# Editing an antibody Fv against a SinR family protein

The target was a SinR family protein from Rhizobiaceae, possibly just one domain of it. The site consisted mainly of a helix near its C-terminus, the adjoining loops and a short stretch of strand.

Target sequence: MIYAINYDLKKKGQDYSGLHEAIKQIGDWLKCLESCWLVDTAIGADAIVDRIKKHFDSNDRLLVAKVTRDYQGLLTTEDWRWIDARL

Starting Fv: VH: EVQLVESGGGLIQPGGSLRLSCSASEFTISKYFMTWVRQAPGKGLEWVSIILIKGNTYYADSVKGRFSISRDDSRNTLYLQMNSLRAEDTAVYYCARDGDPTSRNKREPVLEIWGQGTMVTVSS VL: QSALTQPPSASGSPGQSVTISCTGTRSDAEYFDYVSWYQQHPGKAPKLIISEVSKRPSGVPARFSGSKSGNRASLTVSGLQTEDEADYYCSSYIGFKRQYVFGTGTKVTVL

Structure prediction before any mutation:
């Protein structure tokens, strides 16, 4: 299953490598936008949030949503090849 | 050996229908993007359709609404259903296996393995 | 569907080099990172000879090489041999359309 992990981080320029590593540990991943990741995983949105929420403070925003087979956008050829193999 | 074999071509009248088959040997068809490419007599290659690993399908504008790509995973076979056939659909039809997109290192779009082709002639 | 432009023919004597161009529109340049080349002998299916601009699959002779600049790709056959007489097609892939686009084809003749 593919989930989109979307966030707004209020403290620009901070080191978010801990968040990035936590996302990568969820499953096969694609960082398709500056603040958007796709992850291929067997766990659900609640479990994803539980694994990464410690990297967010009260001013940050996080949305995790399941990606359906109705998808389109303006991404790179490599992004589309990754997405199209999984959805 | 890894192989693709097309069948089901023949002579058909305009407006008719025909289903092409493409049997795969020594690999699982549902693990790859699969394509149909055609070549009119004396002409170049023309992309027709693709089916993705999870079953999404895409078509050339010239065949959209008339042709349908599908596969039967239990038979390891790709199909092209061709309806409302026209004289300009006359061609050799090839099926081809795309590159393996499952690893992060193998995302390149390429048609690695081709069948021998099957001839479709649309003539009154 | 738009085709990529190739010269209709090219020729050379055995041992010489021939180069085939493959040109898209200006908007096609981003898709030329994944140009592939196919060889087709008369009455036979196409065979992949170059992928991802310049990669040779196993079994393809080293005399086949590829390159690109912007919306233009090139296939070079050095040390031309009689079995290289065939039609050659380039191809690119438009990711958001999930569509392959083929070149118009080049007939290579060995003199």
């Amino acid at each position: 299953m593919i989930y989109a992990i979307n966030y707004d981080l209020k403290k620009k320029g901070q080191d978010y490598s801990g968040l990035h590593e936590a996302i990568k540990q969820i499953g096969d991943w694609l960082k398709c936008l500056e603040s958007c990741w796709l992850v291929d995983t067997a766990i659900g949105a609640d479990a994803i949030v539980d694994r990464i929420k410690k990297h967010f403070d009260s001013n940050d925003r996080l949305l995790v949503a399941k990606v359906t087979r109705d998808y389109q956008g303006l991404l790179t050829t490599e992004d589309w090849r990754w997405i199209d193999a999984r959805l | 050996e890894v192989q693709l074999v097309e069948s089901g071509g023949g002579l058909i009248q305009p407006g008719g229908s025909l289903r092409l088959s493409c049997s795969a040997s020594e690999f699982t068809i549902s693990k790859y993007f699969m394509t149909w490419v055609r070549q009119a007599p004396g002409k170049g290659l023309e992309w027709v359709s693709i089916i993705l690993i999870k079953g999404n399908t895409y078509y050339a504008d010239s065949v959209k609404g008339r042709f349908s790509i599908s596969r039967d995973d239990s038979r390891n076979t790709l199909y092209l259903q061709m309806n409302s056939l026209r004289a300009e659909d006359t061609a050799v039809y090839y099926c081809a296996r795309d590159g393996d997109p499952t690893s992060r290192n193998k995302r390149e779009p390429v048609l690695e393995i081709w069948g021998q082709g099957t001839m479709v002639t649309v003539s009154s | 569907q738009s085709a990529l432009t190739q010269p209709p023919s090219a020729s050379g004597s055995p041992g010489q080099s021939v180069t085939i161009s493959c040109t898209g529109t200006r908007s096609d340049a981003e898709y030329f990172d994944y140009v592939s080349w196919y060889q087709q002998h008369p009455g036979k299916a196409p065979k992949l000879i170059i992928s991802e601009v310049s990669k040779r699959p196993s079994g393809v002779p080293a005399r086949f090489s590829g390159s690109k600049s912007g919306n233009r790709a090139s296939l070079t056959v050095s040390g031309l041999q009689t079995e290289d007489e065939a039609d050659y097609y380039c191809s690119s892939y438009i990711g958001f359309k999930r569509q392959y686009v083929f070149g118009t084809g080049t007939k290579v003749t060995v003199l």

All structures and binding effects described here were computed, so none should be taken as an experimental finding. Numbering runs sequentially along each chain rather than following an antibody scheme.

## The helix at R81 and D84 and the loop at R69

In trial 1, grafting heavy-chain E to Q at position 108 and light-chain R to Y at position 98 onto the starting Fv greatly loosened its predicted grip. Heavy-chain E108 had only grazed target R81, whereas light-chain R98 had rested against target W80 and formed a salt bridge with D84. Tyrosine cannot supply that charge, a plausible cause, although the variant could not be placed reliably.

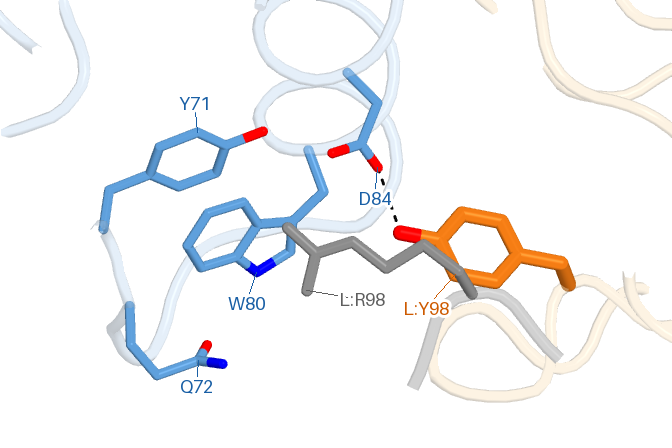
Light-chain R to Y at position 98 near target Y71, Q72, W80 and D84, with the old side chain gray, the new one orange and target residues blue. The close-ups each come from a single predicted structure, whose polar contacts are dashed; the description keeps to bonds found in a majority of the models.

Trial 2 combined heavy-chain N to R at position 56 and D to Y at position 100, and was predicted to enhance affinity. The arginine kept a hydrogen bond to target Y71 and lay against R69 despite their like charges. Heavy-chain position 100 had no steady contact before or after, though neither edit was tested alone. Both entered the parent sequence, the best design so far.

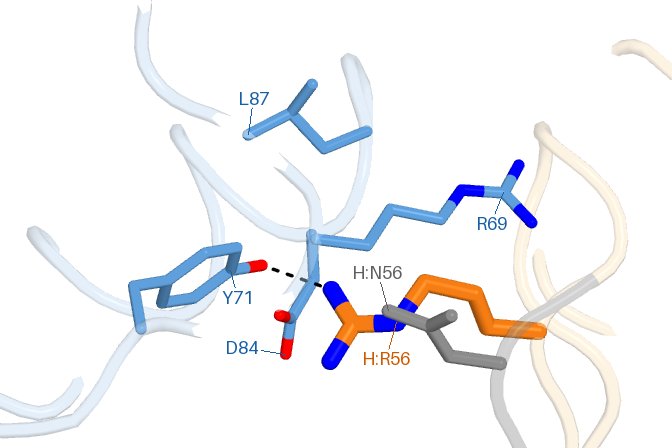
Heavy-chain N to R at position 56, with target R69, Y71, D84 and L87.

Trial 3, heavy-chain D to Q at position 98 with light-chain R to Q at position 98, was likely a large setback. The old residues had formed salt bridges with target R81 and D84, respectively. Neutral glutamines could preserve neither, which may explain why no dependable pose emerged.

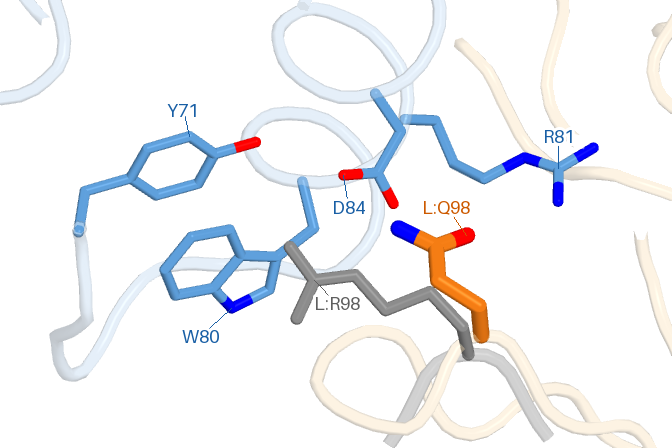
Light-chain R to Q at position 98, laid onto the earlier pose, with target Y71, W80, R81 and D84.

In trial 4, heavy-chain K to R at position 54 and D to Y at position 98 appeared to impair predicted binding severely. The lysine had touched target R86 and L87 and made a backbone hydrogen bond to R69. Arginine conserved its charge, so losing the aspartate opposite target R81 seemed the likelier cause, but the pose was uncertain.

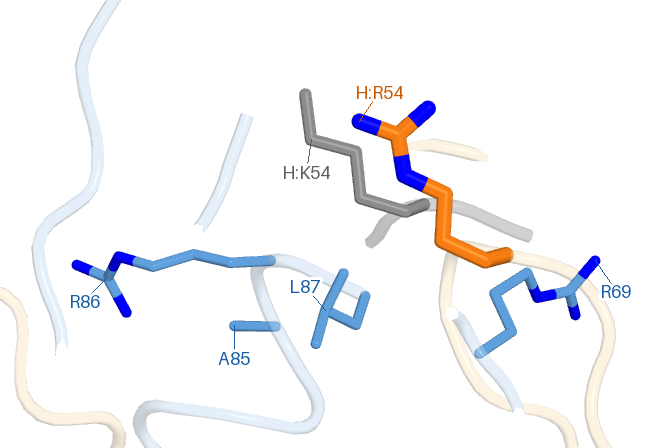
Heavy-chain K to R at position 54, with target R69, A85, R86 and L87.

When trial 5 put heavy-chain F to W at position 33 and I to H at position 53 into the binder, predicted affinity fell sharply. The phenylalanine had covered target R81, D84 and A85, and the isoleucine had also met A85. Extra bulk or polarity may have spoiled that fit; there was no trustworthy structure to check.

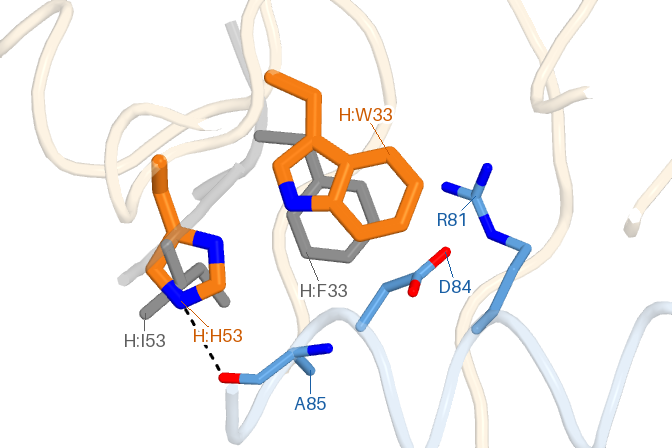
Heavy-chain F to W at position 33 and I to H at position 53, with target R81, D84 and A85.

## Along the helix from T77 to A85

In trial 6, adding heavy-chain L to E at position 52 and light-chain Y to F at position 31 loosened the modelled grip. Glutamate put a negative charge beside target D84, where leucine had offered neutral packing, suggesting repulsion. Light-chain position 31 lost its faint contact with target T77, and light-chain F96 came away from target W80.

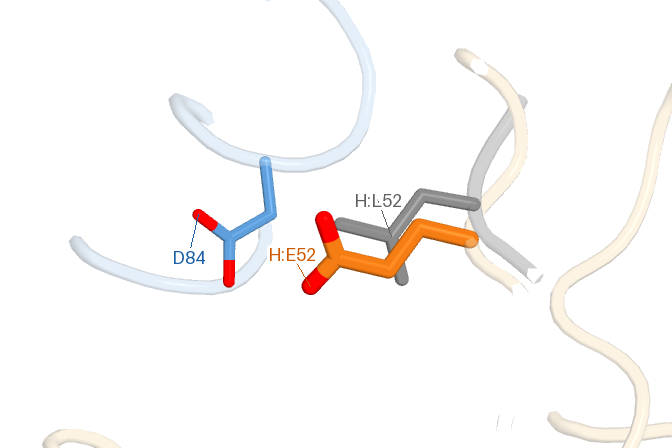
Heavy-chain L to E at position 52, with target D84.

Trial 7, heavy-chain R to K at position 56 with light-chain Y to W at position 93, was computed to reduce affinity. Lysine bonded to the backbone of target R69 but lost the hydrogen bond to Y71. Tryptophan still lay against target R81 without the tyrosine's hydrogen bond. Either loss could have mattered.

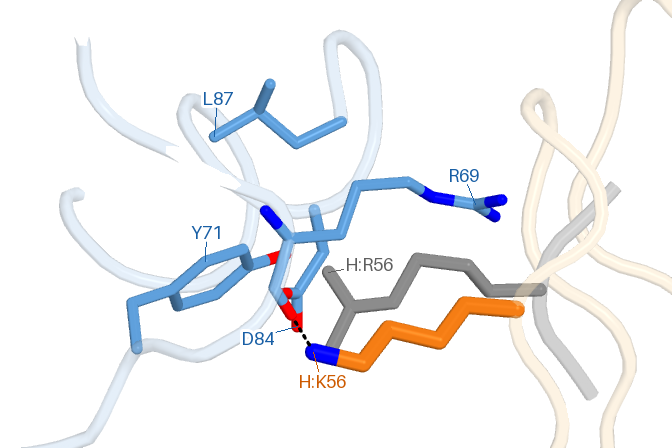
Heavy-chain R to K at position 56, with target R69, Y71, D84 and L87.

Trial 8, heavy-chain K to G at position 106 with light-chain G to R at position 95, was likely a wash. The lysine's salt bridge to target E78 disappeared, while the new arginine hydrogen-bonded to target T77 and the L75 backbone. Gain and loss may have cancelled, and neither edit was kept.

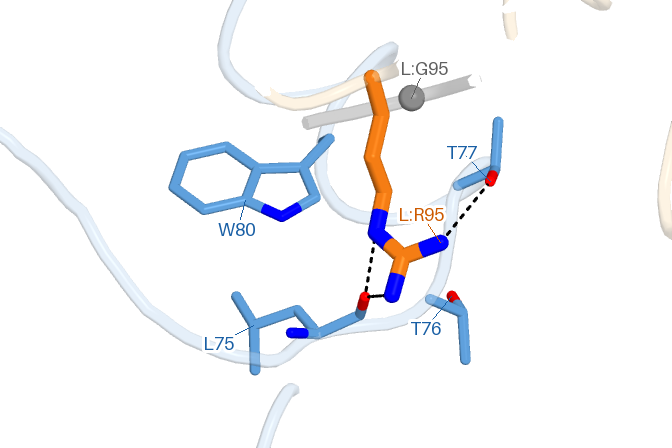
Light-chain G to R at position 95, with target L75, T76, T77 and W80.

In trial 9, heavy-chain L to Y at position 52 and light-chain R to L at position 98 appeared to damage modelled binding badly. Both old residues had contacted target D84, and the variant had no convincing pose. As with tyrosine and glutamine, leucine at light-chain position 98 removed the positive charge, again implicating that salt bridge, though always alongside another edit.

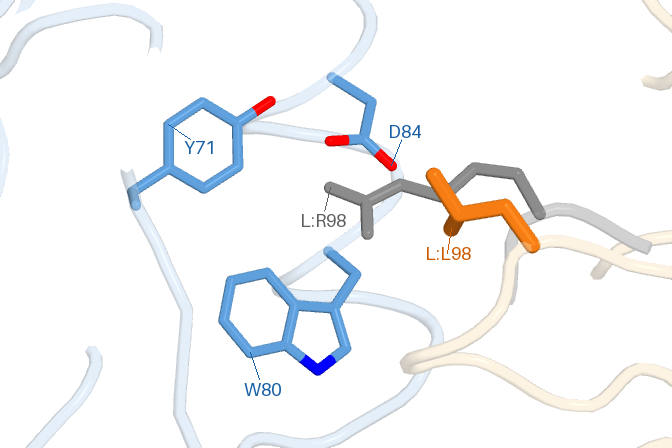
Light-chain R to L at position 98, with target Y71, W80 and D84.

When trial 10 introduced heavy-chain I to L at position 50 and light-chain Y to F at position 31, predicted affinity held about level. The old residues had only brushed target R81 and T77, respectively, so these conservative edits probably had little to disturb. Neither was kept, but the result pointed toward glutamate as the trouble in trial 6.

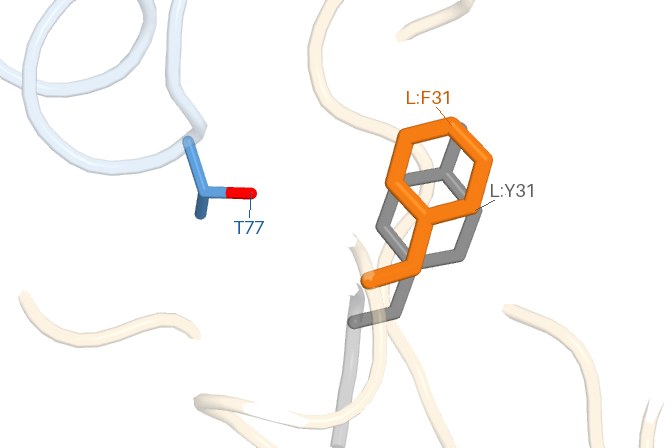
Light-chain Y to F at position 31, with target T77.

In trial 11, grafting on heavy-chain R to I at position 56 and light-chain Y to L at position 93 weakened the predicted grip. Isoleucine touched target R69, Y71 and L87 but could not hydrogen-bond to Y71. Leucine lost the hydrogen bond to target R81 and scarcely reached it. Hydrophobic contact alone seemed a poor substitute.

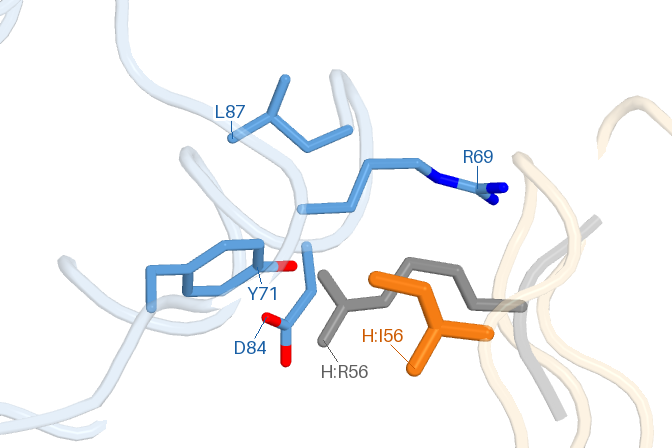
Heavy-chain R to I at position 56, with target R69, Y71, D84 and L87.

Trial 12, heavy-chain I to Y at position 53 with light-chain Y to F at position 93, was predicted to be strongly affinity-reducing. The new rings still met target A85 and R81, respectively, but phenylalanine lacked the hydroxyl for bonding to R81. Heavy-chain K106, R107 and P109 also lost contacts with the helix, suggesting a disturbance that spread into CDR-H3.

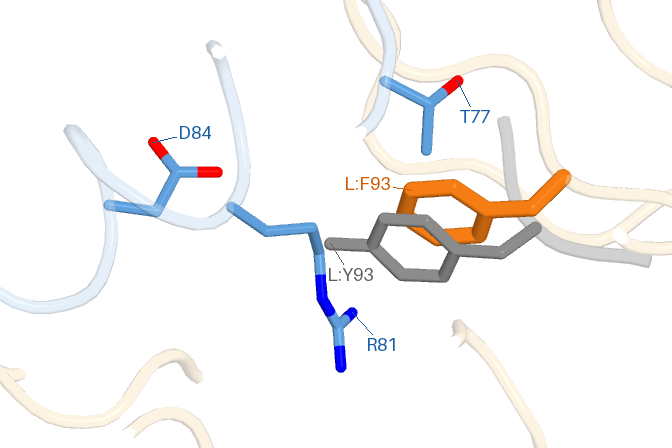
Light-chain Y to F at position 93, with target T77, R81 and D84.

## CDR-L1 and the start of the helix

Trial 13, light-chain Y to R at position 31 alone, was likely an improvement. Like tyrosine, arginine only skimmed target T77, so its own contacts did not explain the gain. The effect may have been indirect: light-chain E30 gained a hydrogen bond to target T77, and heavy-chain R56 gained one to the target L87 backbone. The edit joined the parent sequence.

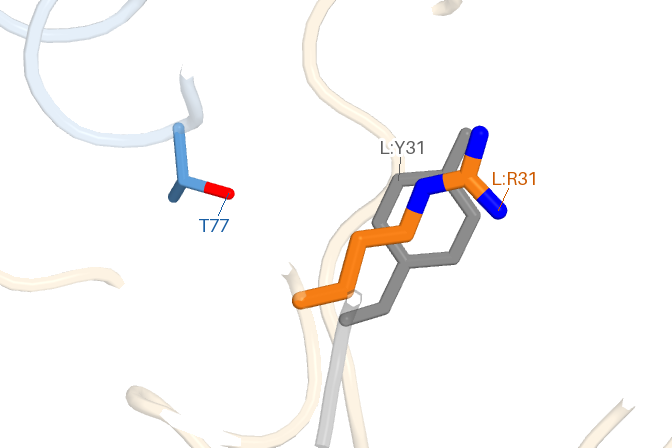
Light-chain Y to R at position 31, with target T77.

In trial 14, heavy-chain R to G at position 56 and light-chain Y to W at position 34 appeared to impair computed binding. Glycine gave up all the arginine's contacts, which by then included a salt bridge with target D84. Tryptophan stayed against target T77 and E78 but lost the hydrogen bond to E78, so both edits removed potentially useful polar contacts.

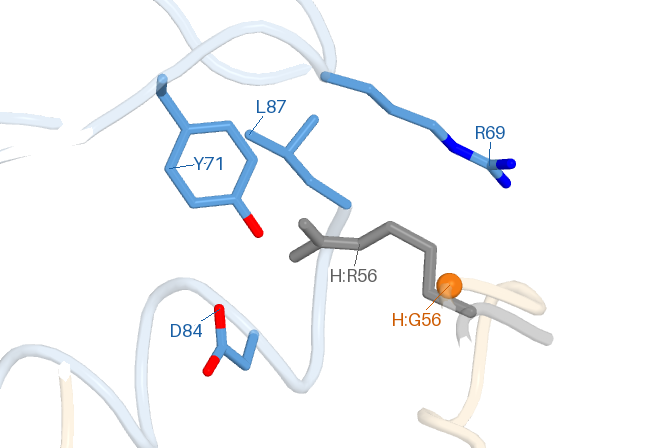
Heavy-chain R to G at position 56, with target R69, Y71, D84 and L87.

When trial 15 put in light-chain E to Q at position 30 and F to M at position 96, expected affinity was essentially unchanged. Glutamine preserved the hydrogen bonds to target T77, which apparently needed no charge, and methionine took over the nonpolar contact with target W80. The parent sequence stayed as it was.

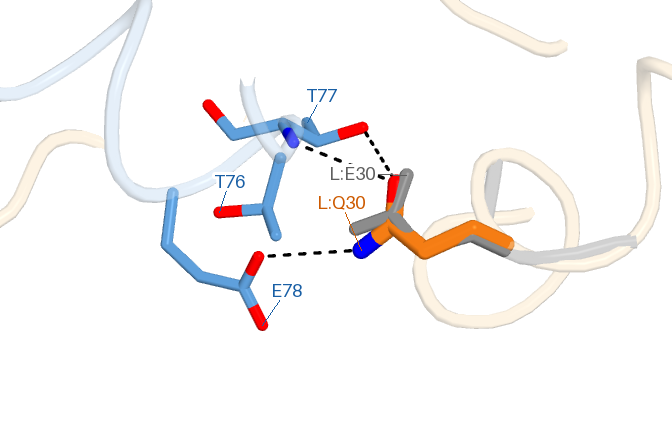
Light-chain E to Q at position 30, with target T76, T77 and E78.

## Packing around R81 and D84, and the strand at W29

In trial 16, grafting heavy-chain L to F at position 52 and V to I at position 110 onto the parent sequence improved its predicted grip. Phenylalanine kept the contact with target D84, and isoleucine reached target R81, where valine had made no steady contact. The pose shifted, trading some CDR-H3 contacts for a backbone hydrogen bond from heavy-chain G99 to target R81 and a salt bridge from heavy-chain R107 to target E78. Light-chain R31 also bonded to the target L74 backbone. The larger nonpolar side chains may together have fitted the helix better, and both were kept.

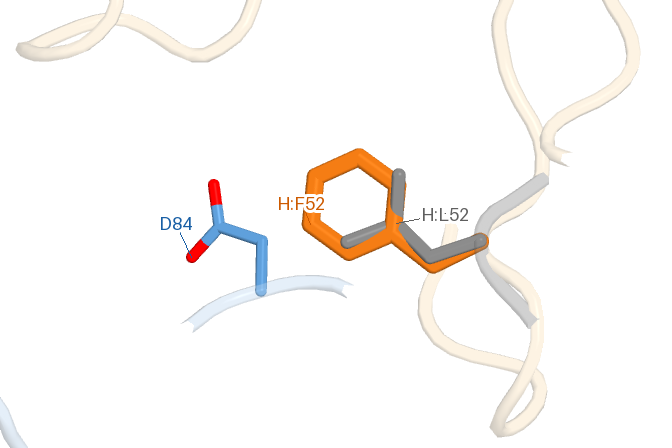
Heavy-chain L to F at position 52, with target D84.

Trial 17, light-chain Y to F at position 93 alone, was modelled as affinity-reducing. Both rings lay against target T77 and R81, and the tyrosine had no hydrogen bond to the target in this pose. The comparison isolated the hydroxyl as useful, but the contacts did not show why.

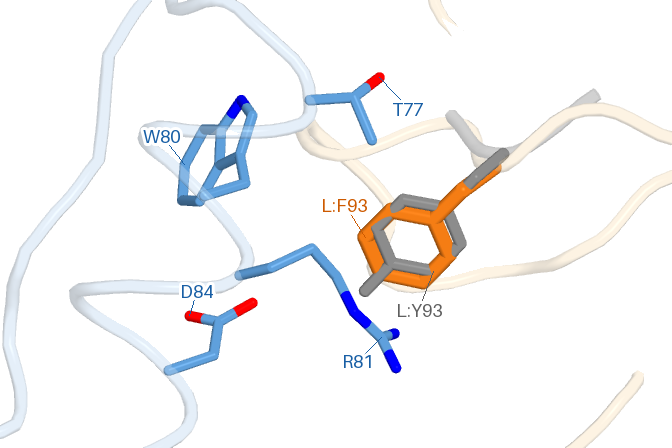
Light-chain Y to F at position 93, with target T77, W80, R81 and D84.

Trial 18, heavy-chain R to S at position 104 with light-chain Y to M at position 93, was likely a major setback. Serine lost the arginine's packing against target W29 and its hydrogen bond to that backbone, while methionine touched target T77 but no longer R81. Heavy-chain R56 also lost its salt bridge to target D84, so the damage may have been spread across the site.

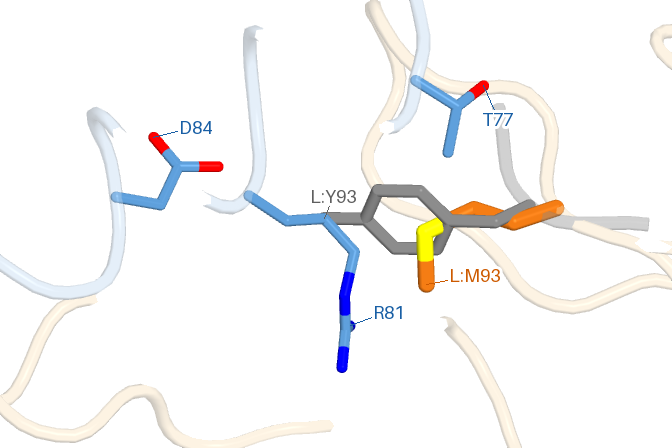
Light-chain Y to M at position 93, with target T77, R81 and D84.

## The whole interface

The best design came from trial 16 and was predicted to bind far better than the start. It carried heavy-chain F52, R56, Y100 and I110, plus light-chain R31.

Final Fv: VH: EVQLVESGGGLIQPGGSLRLSCSASEFTISKYFMTWVRQAPGKGLEWVSIIFIKGRTYYADSVKGRFSISRDDSRNTLYLQMNSLRAEDTAVYYCARDGYPTSRNKREPILEIWGQGTMVTVSS VL: QSALTQPPSASGSPGQSVTISCTGTRSDAERFDYVSWYQQHPGKAPKLIISEVSKRPSGVPARFSGSKSGNRASLTVSGLQTEDEADYYCSSYIGFKRQYVFGTGTKVTVL

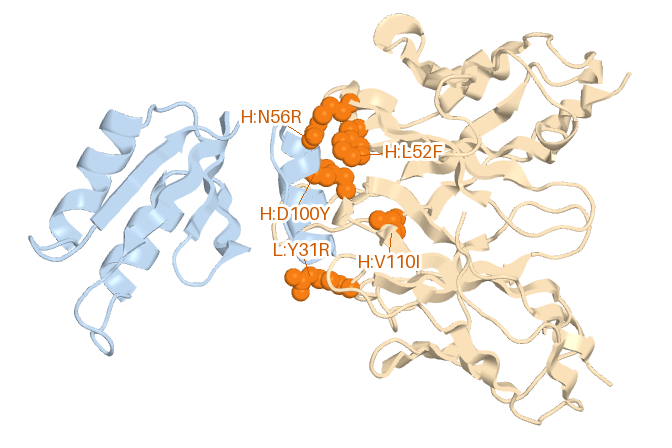
The final complex, with the target pale blue, the binder pale orange and side chains that differ from the start as orange spheres.

The predictions favored opposite charges facing the target helix: heavy-chain D98 for target R81, and light-chain R98 for target D84. Around those salt bridges they favored nonpolar packing from heavy-chain F33, F52, I53 and I110, and specifically tyrosine at light-chain position 93. Toward the edges they favored long, hydrogen-bonding arginines: heavy-chain R56 by target Y71, D84 and L87, light-chain R31 by the target L74 and L75 backbone, and probably heavy-chain R104 by target W29.

They disfavored neutralizing position 98 on either chain, placing an acid beside target D84, enlarging heavy-chain positions 33 and 53, or shortening heavy-chain R56. Only the preferences at light-chain positions 31 and 93 rested on single edits; the rest were inferred from pairs.